# Side-chain changes in a minibinder designed against a Fur family regulator

The target is a Fur family transcriptional regulator from Flammeovirgaceae.

Target sequence: MSAQKAIKLLKEKKKRVTEPRVALLNFLMSRPKAYPLNDIVDALCVPVDRVTIYRALHTFEEIDLVVRMVDFKGVCHYMFKHDIHLDGGAHPHLRCRGCGTIICLPDLPNEYLEKLERFKIEDIYFLMEGLCPNCLPSC

Starting binder sequence: SIADRMRAALTINRDGKTVRFEAERENGEVVLRQVYSSGRTPFSEEEVEVLRELAQAIFEMVMELFQ

Computed backbone of the complex, before any changes:
Amino acid sequence: MSAQKAIKLLKEKKKRVTEPRVALLNFLMSRPKAYPLNDIVDALCVPVDRVTIYRALHTFEEIDLVVRMVDFKGVCHYMFKHDIHLDGGAHPHLRCRGCGTIICLPDLPNEYLEKLERFKIEDIYFLMEGLCPNCLPSC
Amino acid sequence: SIADRMRAALTINRDGKTVRFEAERENGEVVLRQVYSSGRTPFSEEEVEVLRELAQAIFEMVMELFQ
Repeated sequence: MSAQKAIKLLKEKKKRVTEPRVALLNFLMSRPKAYPLNDIVDALCVPVDRVTIYRALHTFEEIDLVVRMVDFKGVCHYMFKHDIHLDGGAHPHLRCRGCGTIICLPDLPNEYLEKLERFKIEDIYFLMEGLCPNCLPSC
Repeated sequence: SIADRMRAALTINRDGKTVRFEAERENGEVVLRQVYSSGRTPFSEEEVEVLRELAQAIFEMVMELFQ
């Protein structure tokens, strides 16, 4: 995925186009995976400090470009918010502990969604953690 | 082979307050282990019990897909 898509998104969201923001967005947009902050910092090719990346992720979360998920050790993971994941987060996700790939699970049945609507929920996250088929033992 | 545990979390936010349910699969069964809320609970006890029942059902359904 080219950096031009990242630049276009920043302009559409009326955010200043900076090298750290473009690099971060391009990295996340090209991968169907969620990453903790330290992994993102290590993977970026630009000399950008951790604080700058953290602030950019926070901005992207606020403008709905990135989703933040908290794992079972309290560690935040960030991924680009693809169109199929924009339905308010009722959509379960499986994060593989082996490869970090995120698998989108089927939507919850409507009967559960209808029951949840009664509670005037602002935000809901459904996160699973396990191993994907490619990372399962081959026995 | 070494099988990893499967875990799930359902986190619900309203009015800046959070309730979170976590579950694990134990011996083929889904066991709900944790209810969390920060500060004052935005949901009544009755509402939390309904949400707990929904969370249990949802976890059982989803975890069945990934045995």

All structures and binding effects described here are computed predictions, not measurements.

## Round 1: p.Ala8Leu and p.Glu53Asp

Ala8, on the binder's first strand, rests against target Phe126, while Glu53, in its helix, has no stable contact. With both changed, the design is predicted to bind better and becomes the parent sequence, the one that subsequent changes are made on and compared with. Leu8 reaches target Met128, Asp53 grazes target Tyr112, and binder Glu46 gains a salt bridge to target Arg118. Leucine plausibly covers more nonpolar surface than alanine, although neither change is tested alone.

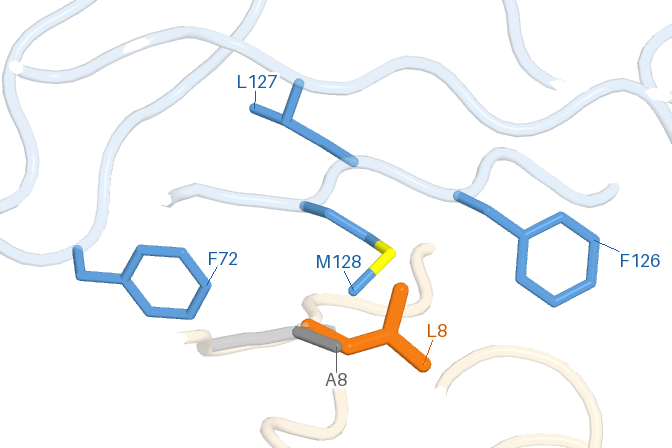
The p.Ala8Leu change near target Phe72, Phe126, Leu127 and Met128, with the old side chain gray, the new one orange and target residues blue. Here and below, any dashes link polar atoms that lie close in one sampled model; the text goes by what most predictions agree on, which may be fewer bonds.

## Round 2: p.Arg14Leu

Arg14, at the end of the binder's first strand, hydrogen bonds to the backbone of target Phe119. The change is predicted to be harmful and is dropped. Leu14 lies against target Phe119, Ile121 and Ile124, but the pose shifts and binder Arg7 loses its backbone bond to target Glu129. The new hydrophobic contacts apparently do not make up for losing a long, polar side chain.

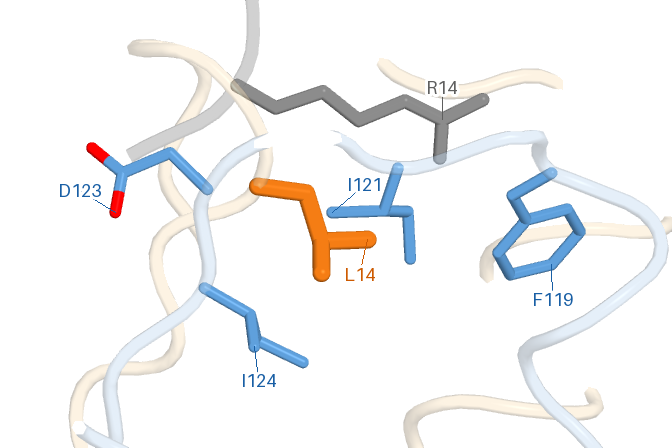
The p.Arg14Leu change near target Phe119, Ile121, Asp123 and Ile124, with the old binder laid onto the new pose.

## Round 3: p.Arg5Gln and p.Ala57Leu

Binder Arg5, in a loop, bonds through its backbone to target Arg97, bringing two positive charges close together. Ala57, in the helix, touches target Tyr112. This variant ranks lower, so the parent sequence stands. Gln5 removes the like charge and adds a hydrogen bond to Arg97, and Leu57 still meets Tyr112. However, binder Glu46 loses its salt bridge and the helix contacts rearrange, perhaps to accommodate the bulkier leucine.

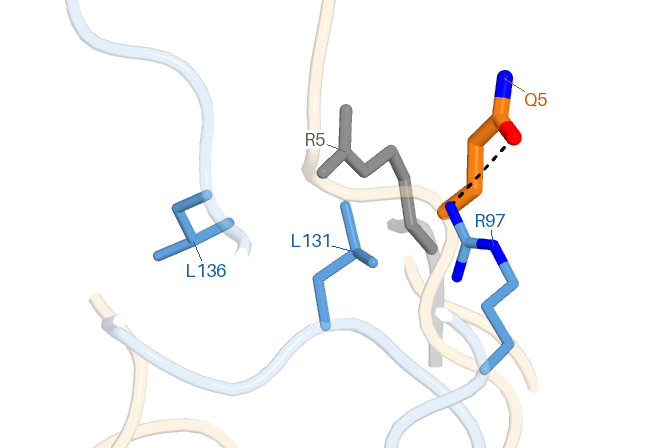
The p.Arg5Gln change near target Arg97, Leu131 and Leu136.

## Round 4: p.Ile12Leu

Ile12, on the binder's first strand, sits against target Ile121 and Ile124. The leucine variant is predicted to bind better and is carried forward. Leu12 keeps both partners and also reaches target Leu116, while binder Phe43 gains contact with Ile121. Moving the branch point one carbon outward probably fits this hydrophobic patch more closely.

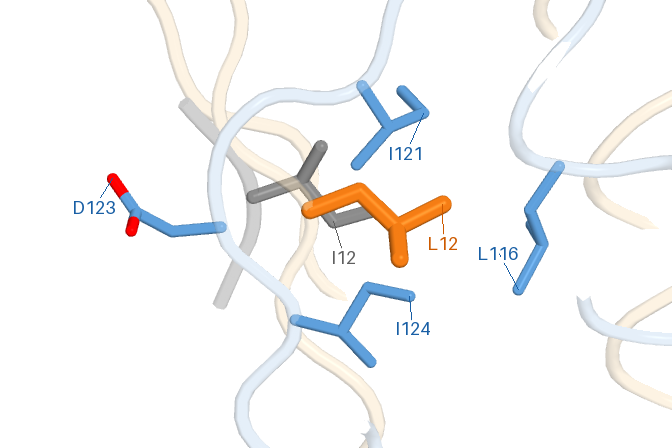
The p.Ile12Leu change near target Leu116, Ile121, Asp123 and Ile124.

## Round 5: p.Thr11Val, p.Leu54Met and p.Val62Ile

Binder Thr11 pairs backbones with target Tyr125 and leans on it. Leu54, in the helix, contacts target Tyr112, Lys115 and Leu116, and Val62, in the following loop, touches target Phe126 and Met128. Together the changes rank far lower and are discarded. Val11 retains the pairing and Ile62 adds target Leu108, but Met54 loses Tyr112 and binder Arg20 loses its bond to target Asp71. Poorer helix packing may contribute, though these modest differences hardly explain so large a fall.

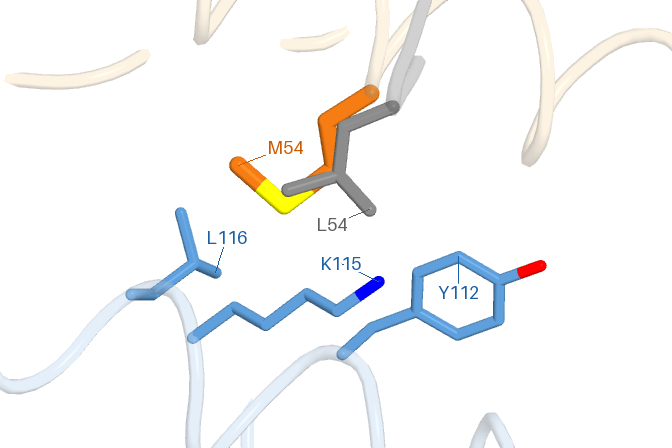
The p.Leu54Met change near target Tyr112, Lys115 and Leu116.

## Round 6: p.Asn13Lys and p.Asp53Glu

Binder Asn13 forms backbone hydrogen bonds with target Glu122 and Asp123, whereas Asp53 has no lasting partner. The pair is predicted to be harmless but no improvement, and the parent sequence is retained. Lys13 makes the same contacts as asparagine, and Glu53 remains unengaged. Because the bonds at position 13 belong to the main chain, they probably survive an exchange of polar side chains easily.

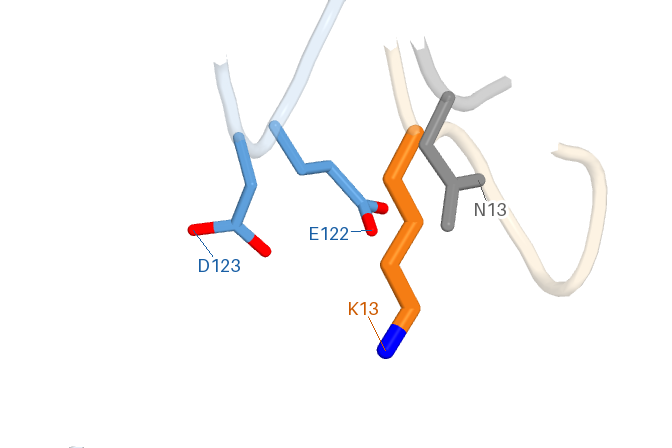
The p.Asn13Lys change near target Glu122 and Asp123.

## Round 7: p.Leu8Ala, p.Asp15Lys and p.Leu51Ile

In the parent sequence, Leu8 touches target Phe126 and Met128, the backbone of loop residue Asp15 bonds to target Glu122, and helix residue Leu51 meets target Phe119. The variant is predicted to bind worse and is set aside. All three new residues keep the same partners, so the contacts leave the decline unexplained. Alanine covering less surface than leucine would be consistent with round 1, but remains a conjecture.

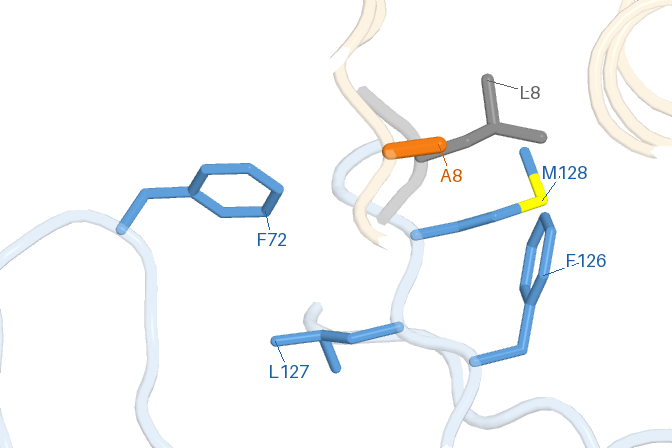
The p.Leu8Ala change near target Phe72, Phe126, Leu127 and Met128.

## Round 8: p.Ile2Glu, p.Arg14Tyr and p.Leu54Phe

Ile2, near the binder's N terminus, has no persistent contact. Binder Arg14 bonds to the backbone of target Phe119 and lies along Lys120, while binder Leu54 meets target Tyr112, Lys115 and Leu116. The combination ranks lower and is not kept. Glu2 gains a backbone bond to target Arg97, and Tyr14 touches Phe119, Lys120 and Ile121 without arginine's hydrogen bond. Phe54 loses Lys115, and binder Leu12 and Phe43 lose the contacts gained in round 4. The aromatic rings may disturb the surrounding packing.

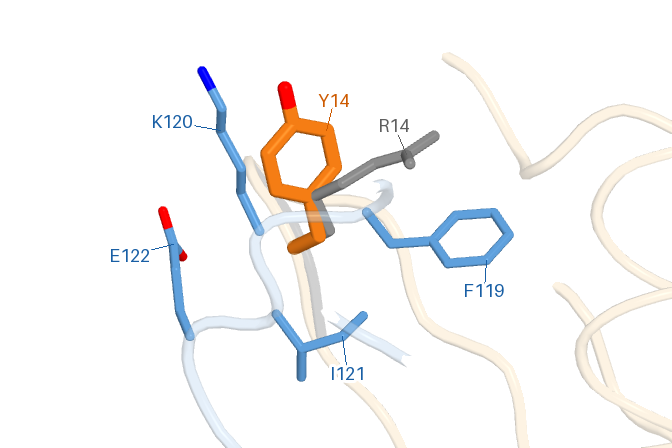
The p.Arg14Tyr change near target Phe119, Lys120, Ile121 and Glu122.

## Round 9: p.Gly16Lys, p.Glu47Lys and p.Ile58Glu

Gly16, in a binder loop, only brushes target Glu122. In the helix, Glu47 touches target Phe119, and Ile58 nestles among target Leu108, Tyr112 and Phe126. The changes are predicted to be very harmful and are rejected. The complex cannot be modelled reliably, so no new contacts can be assigned. Burying a carboxylate at position 58 is a likely cause, though either lysine could contribute.

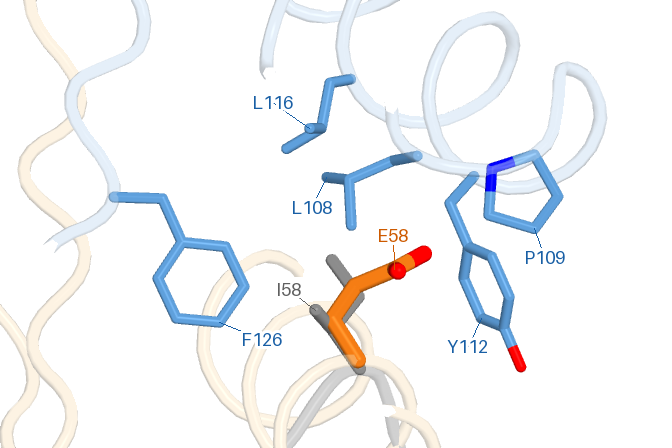
The p.Ile58Glu change near target Leu108, Pro109, Tyr112, Leu116 and Phe126, with the variant laid onto the earlier design's pose.

## Round 10: p.Arg5Phe, p.Arg7Ala and p.Leu10Asp

Binder Arg5 makes a backbone bond to target Arg97. On the first strand, Arg7 touches target Phe72 and holds target Glu129 by backbone pairing and a salt bridge, while Leu10 rests on target Phe126. This design ranks far lower and goes no further. Its placement on the target is uncertain. Alanine cannot form the salt bridge, and aspartate would put a charge against an aromatic ring, so several penalties may combine.

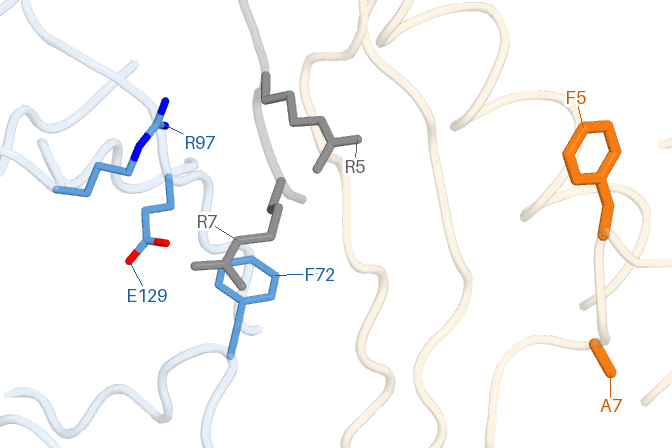
The p.Arg5Phe and p.Arg7Ala changes near target Phe72, Arg97 and Glu129, with the variant laid onto the earlier design's pose.

## Round 11: p.Thr11Asn, p.Asn13Lys and p.Val62Pro

Binder Thr11 pairs with target Tyr125, Asn13 pairs with target Glu122 and Asp123, and Val62 contacts target Phe126 and Met128. Predicted to be helpful as a set, these changes enter the parent sequence. Asn11 adds a hydrogen bond to Tyr125, and Lys13 preserves the backbone pairing. Pro62 has no regular contact, but binder Leu54 now reaches target Leu108 and Phe126. The extra bond or a repositioned helix could account for the gain; lysine seems a less likely source, given round 6.

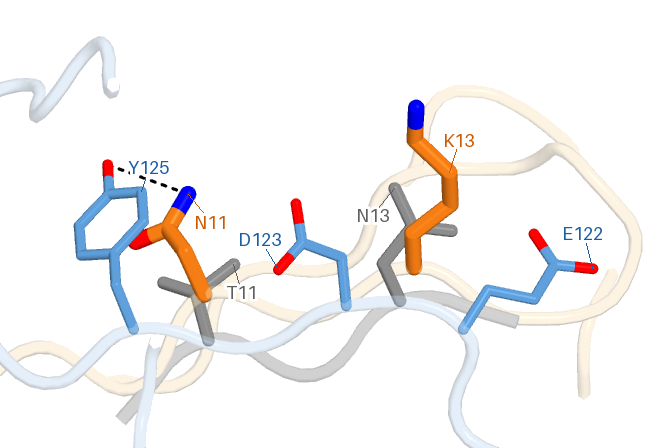
The p.Asn13Lys and p.Thr11Asn changes near target Glu122, Asp123 and Tyr125.

## Round 12: p.Leu10His

Leu10, midway along the binder's first strand, lies against target Phe126. With histidine there, the design is predicted to bind far worse, and leucine stays. No dependable pose emerges. This isolated change suggests that the site needs a nonpolar side chain, and that Asp10 may have been sufficient to cause the fall in round 10.

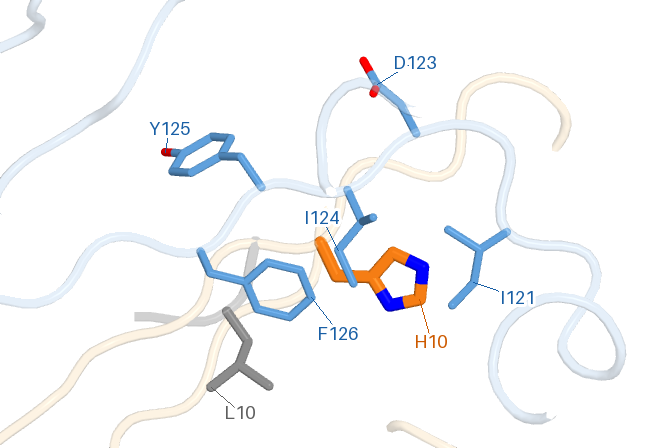
The p.Leu10His change near target Ile121, Asp123, Ile124, Tyr125 and Phe126, with the variant laid onto the earlier design's pose.

## Round 13: p.Lys13Asn, p.Arg20Ser and p.Phe59Tyr

Binder Lys13 pairs with target Glu122 and Asp123. Arg20, on the second strand, bonds to the backbone of target Val70, and helix residue Phe59 touches target Met128. The variant ranks far lower, leaving the parent sequence unchanged. Asn13 and Tyr59 keep their partners, but Ser20 loses its contact, and binder Asn11 loses its additional bond to target Tyr125. Serine is probably too short to stand in for arginine, although tyrosine's hydroxyl may also be unwelcome near Met128.

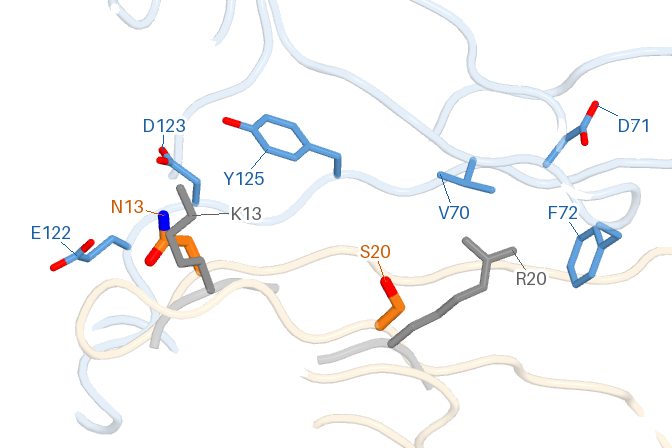
The p.Lys13Asn and p.Arg20Ser changes near target Val70, Asp71, Phe72, Glu122, Asp123 and Tyr125.

## Round 14: p.Ile2Pro, p.Glu47Gln and p.Asp53Glu

Binder Ile2 skims target Leu131 and Leu136, Glu47 rests on target Phe119, and Asp53 just reaches target Tyr112. The resulting design ranks higher and becomes the parent sequence. Pro2 has no stable partner, Gln47 stays on Phe119, and the longer Glu53 settles against Tyr112. Binder Met63 gains target Leu94 and Leu105, and binder Arg20 bonds again to target Asp71. A neutral amide may suit Phe119 better than a carboxylate, but no change can be credited individually.

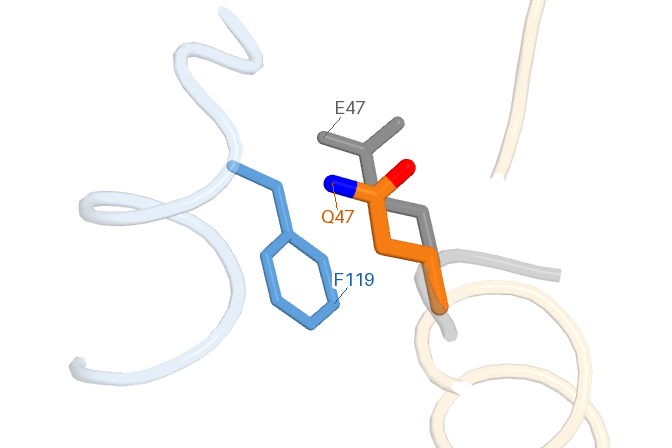
The p.Glu47Gln change near target Phe119.

## Round 15: p.Arg14Asn

Binder Arg14 now lies along target Lys120. Replacing it is predicted to be harmful, so arginine is kept. Asn14 makes only glancing contact with target Phe119, Lys120 and Glu122, and binder Met63 loses its hydrophobic partners. Taken with rounds 2 and 8, this suggests that the position needs length and flexibility as well as polarity.

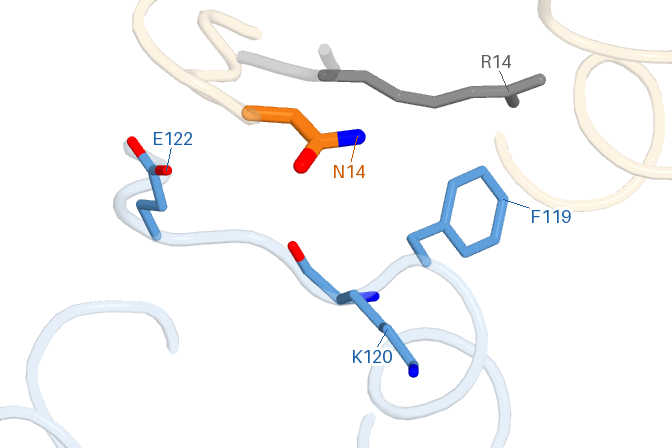
The p.Arg14Asn change near target Phe119, Lys120 and Glu122.

## Round 16: p.Leu8Trp and p.Lys13Tyr

Binder Leu8 contacts target Met128, and Lys13 pairs with target Glu122 and Asp123. The double variant is predicted to bind far worse and is abandoned. It has no credible modelled position on the target. Tryptophan may be too large for the space beside Met128, but an effect of tyrosine cannot be excluded.

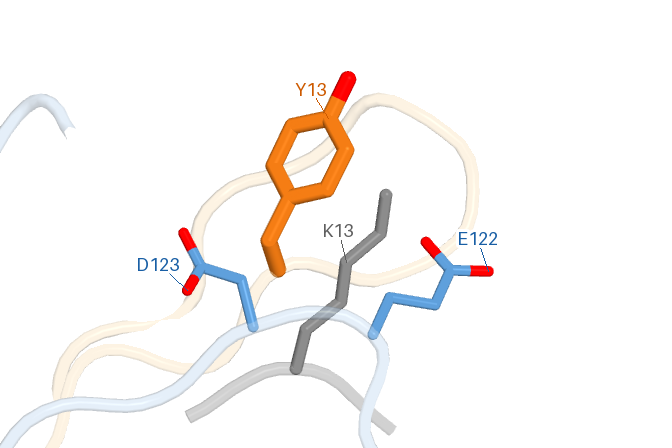
The p.Lys13Tyr change near target Glu122 and Asp123.

## The resulting design

The best design is that of round 14, which ranks far higher than the start and has a confidently predicted interface. It carries p.Ile2Pro, p.Ala8Leu, p.Thr11Asn, p.Ile12Leu, p.Asn13Lys, p.Glu47Gln and p.Val62Pro, with position 53 restored to glutamate.

Final binder sequence: SPADRMRLALNLKRDGKTVRFEAERENGEVVLRQVYSSGRTPFSEEQVEVLRELAQAIFEMPMELFQ

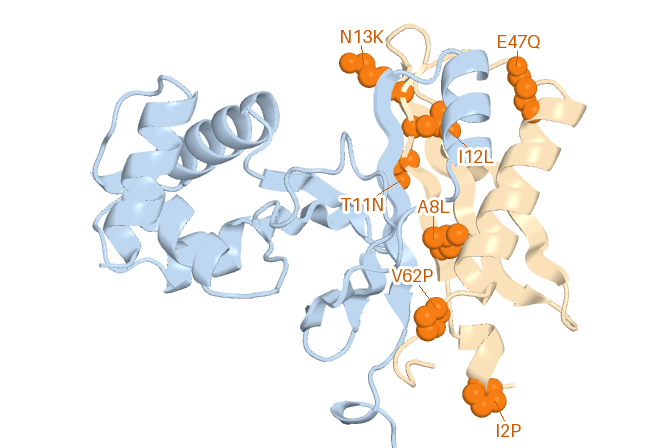
The whole final complex, with the target pale blue, the binder pale orange and side chains that differ from the start as orange spheres.

## What the target asks of a binder

The predictions favor a binder strand, residues 7 to 13, that pairs with target Glu122 to Glu129. Its nonpolar positions suit leucine: 8 against target Met128, 10 against Phe126, and 12 against Ile121 and Ile124. Polar residues fit binder positions 11 and 13, with Asn11 bonding to target Tyr125. Arginine is preferred at 14, beside target Lys120, and probably at 20, which reaches the backbone of target Val70 and Asp71.

In the binder's helix, the models favor aliphatic Leu54 and Ile58 over the surface around target Leu108, Tyr112 and Phe126. Binder Met63 and Phe66 extend the hydrophobic contact to target Leu94, though neither position is varied.

The clearest predicted liabilities, each tested alone, are histidine at binder position 10 and leucine or asparagine at 14. Combined changes also caution against acidic residues at 10 or 58, tryptophan at 8, serine at 20, and methionine or phenylalanine at 54.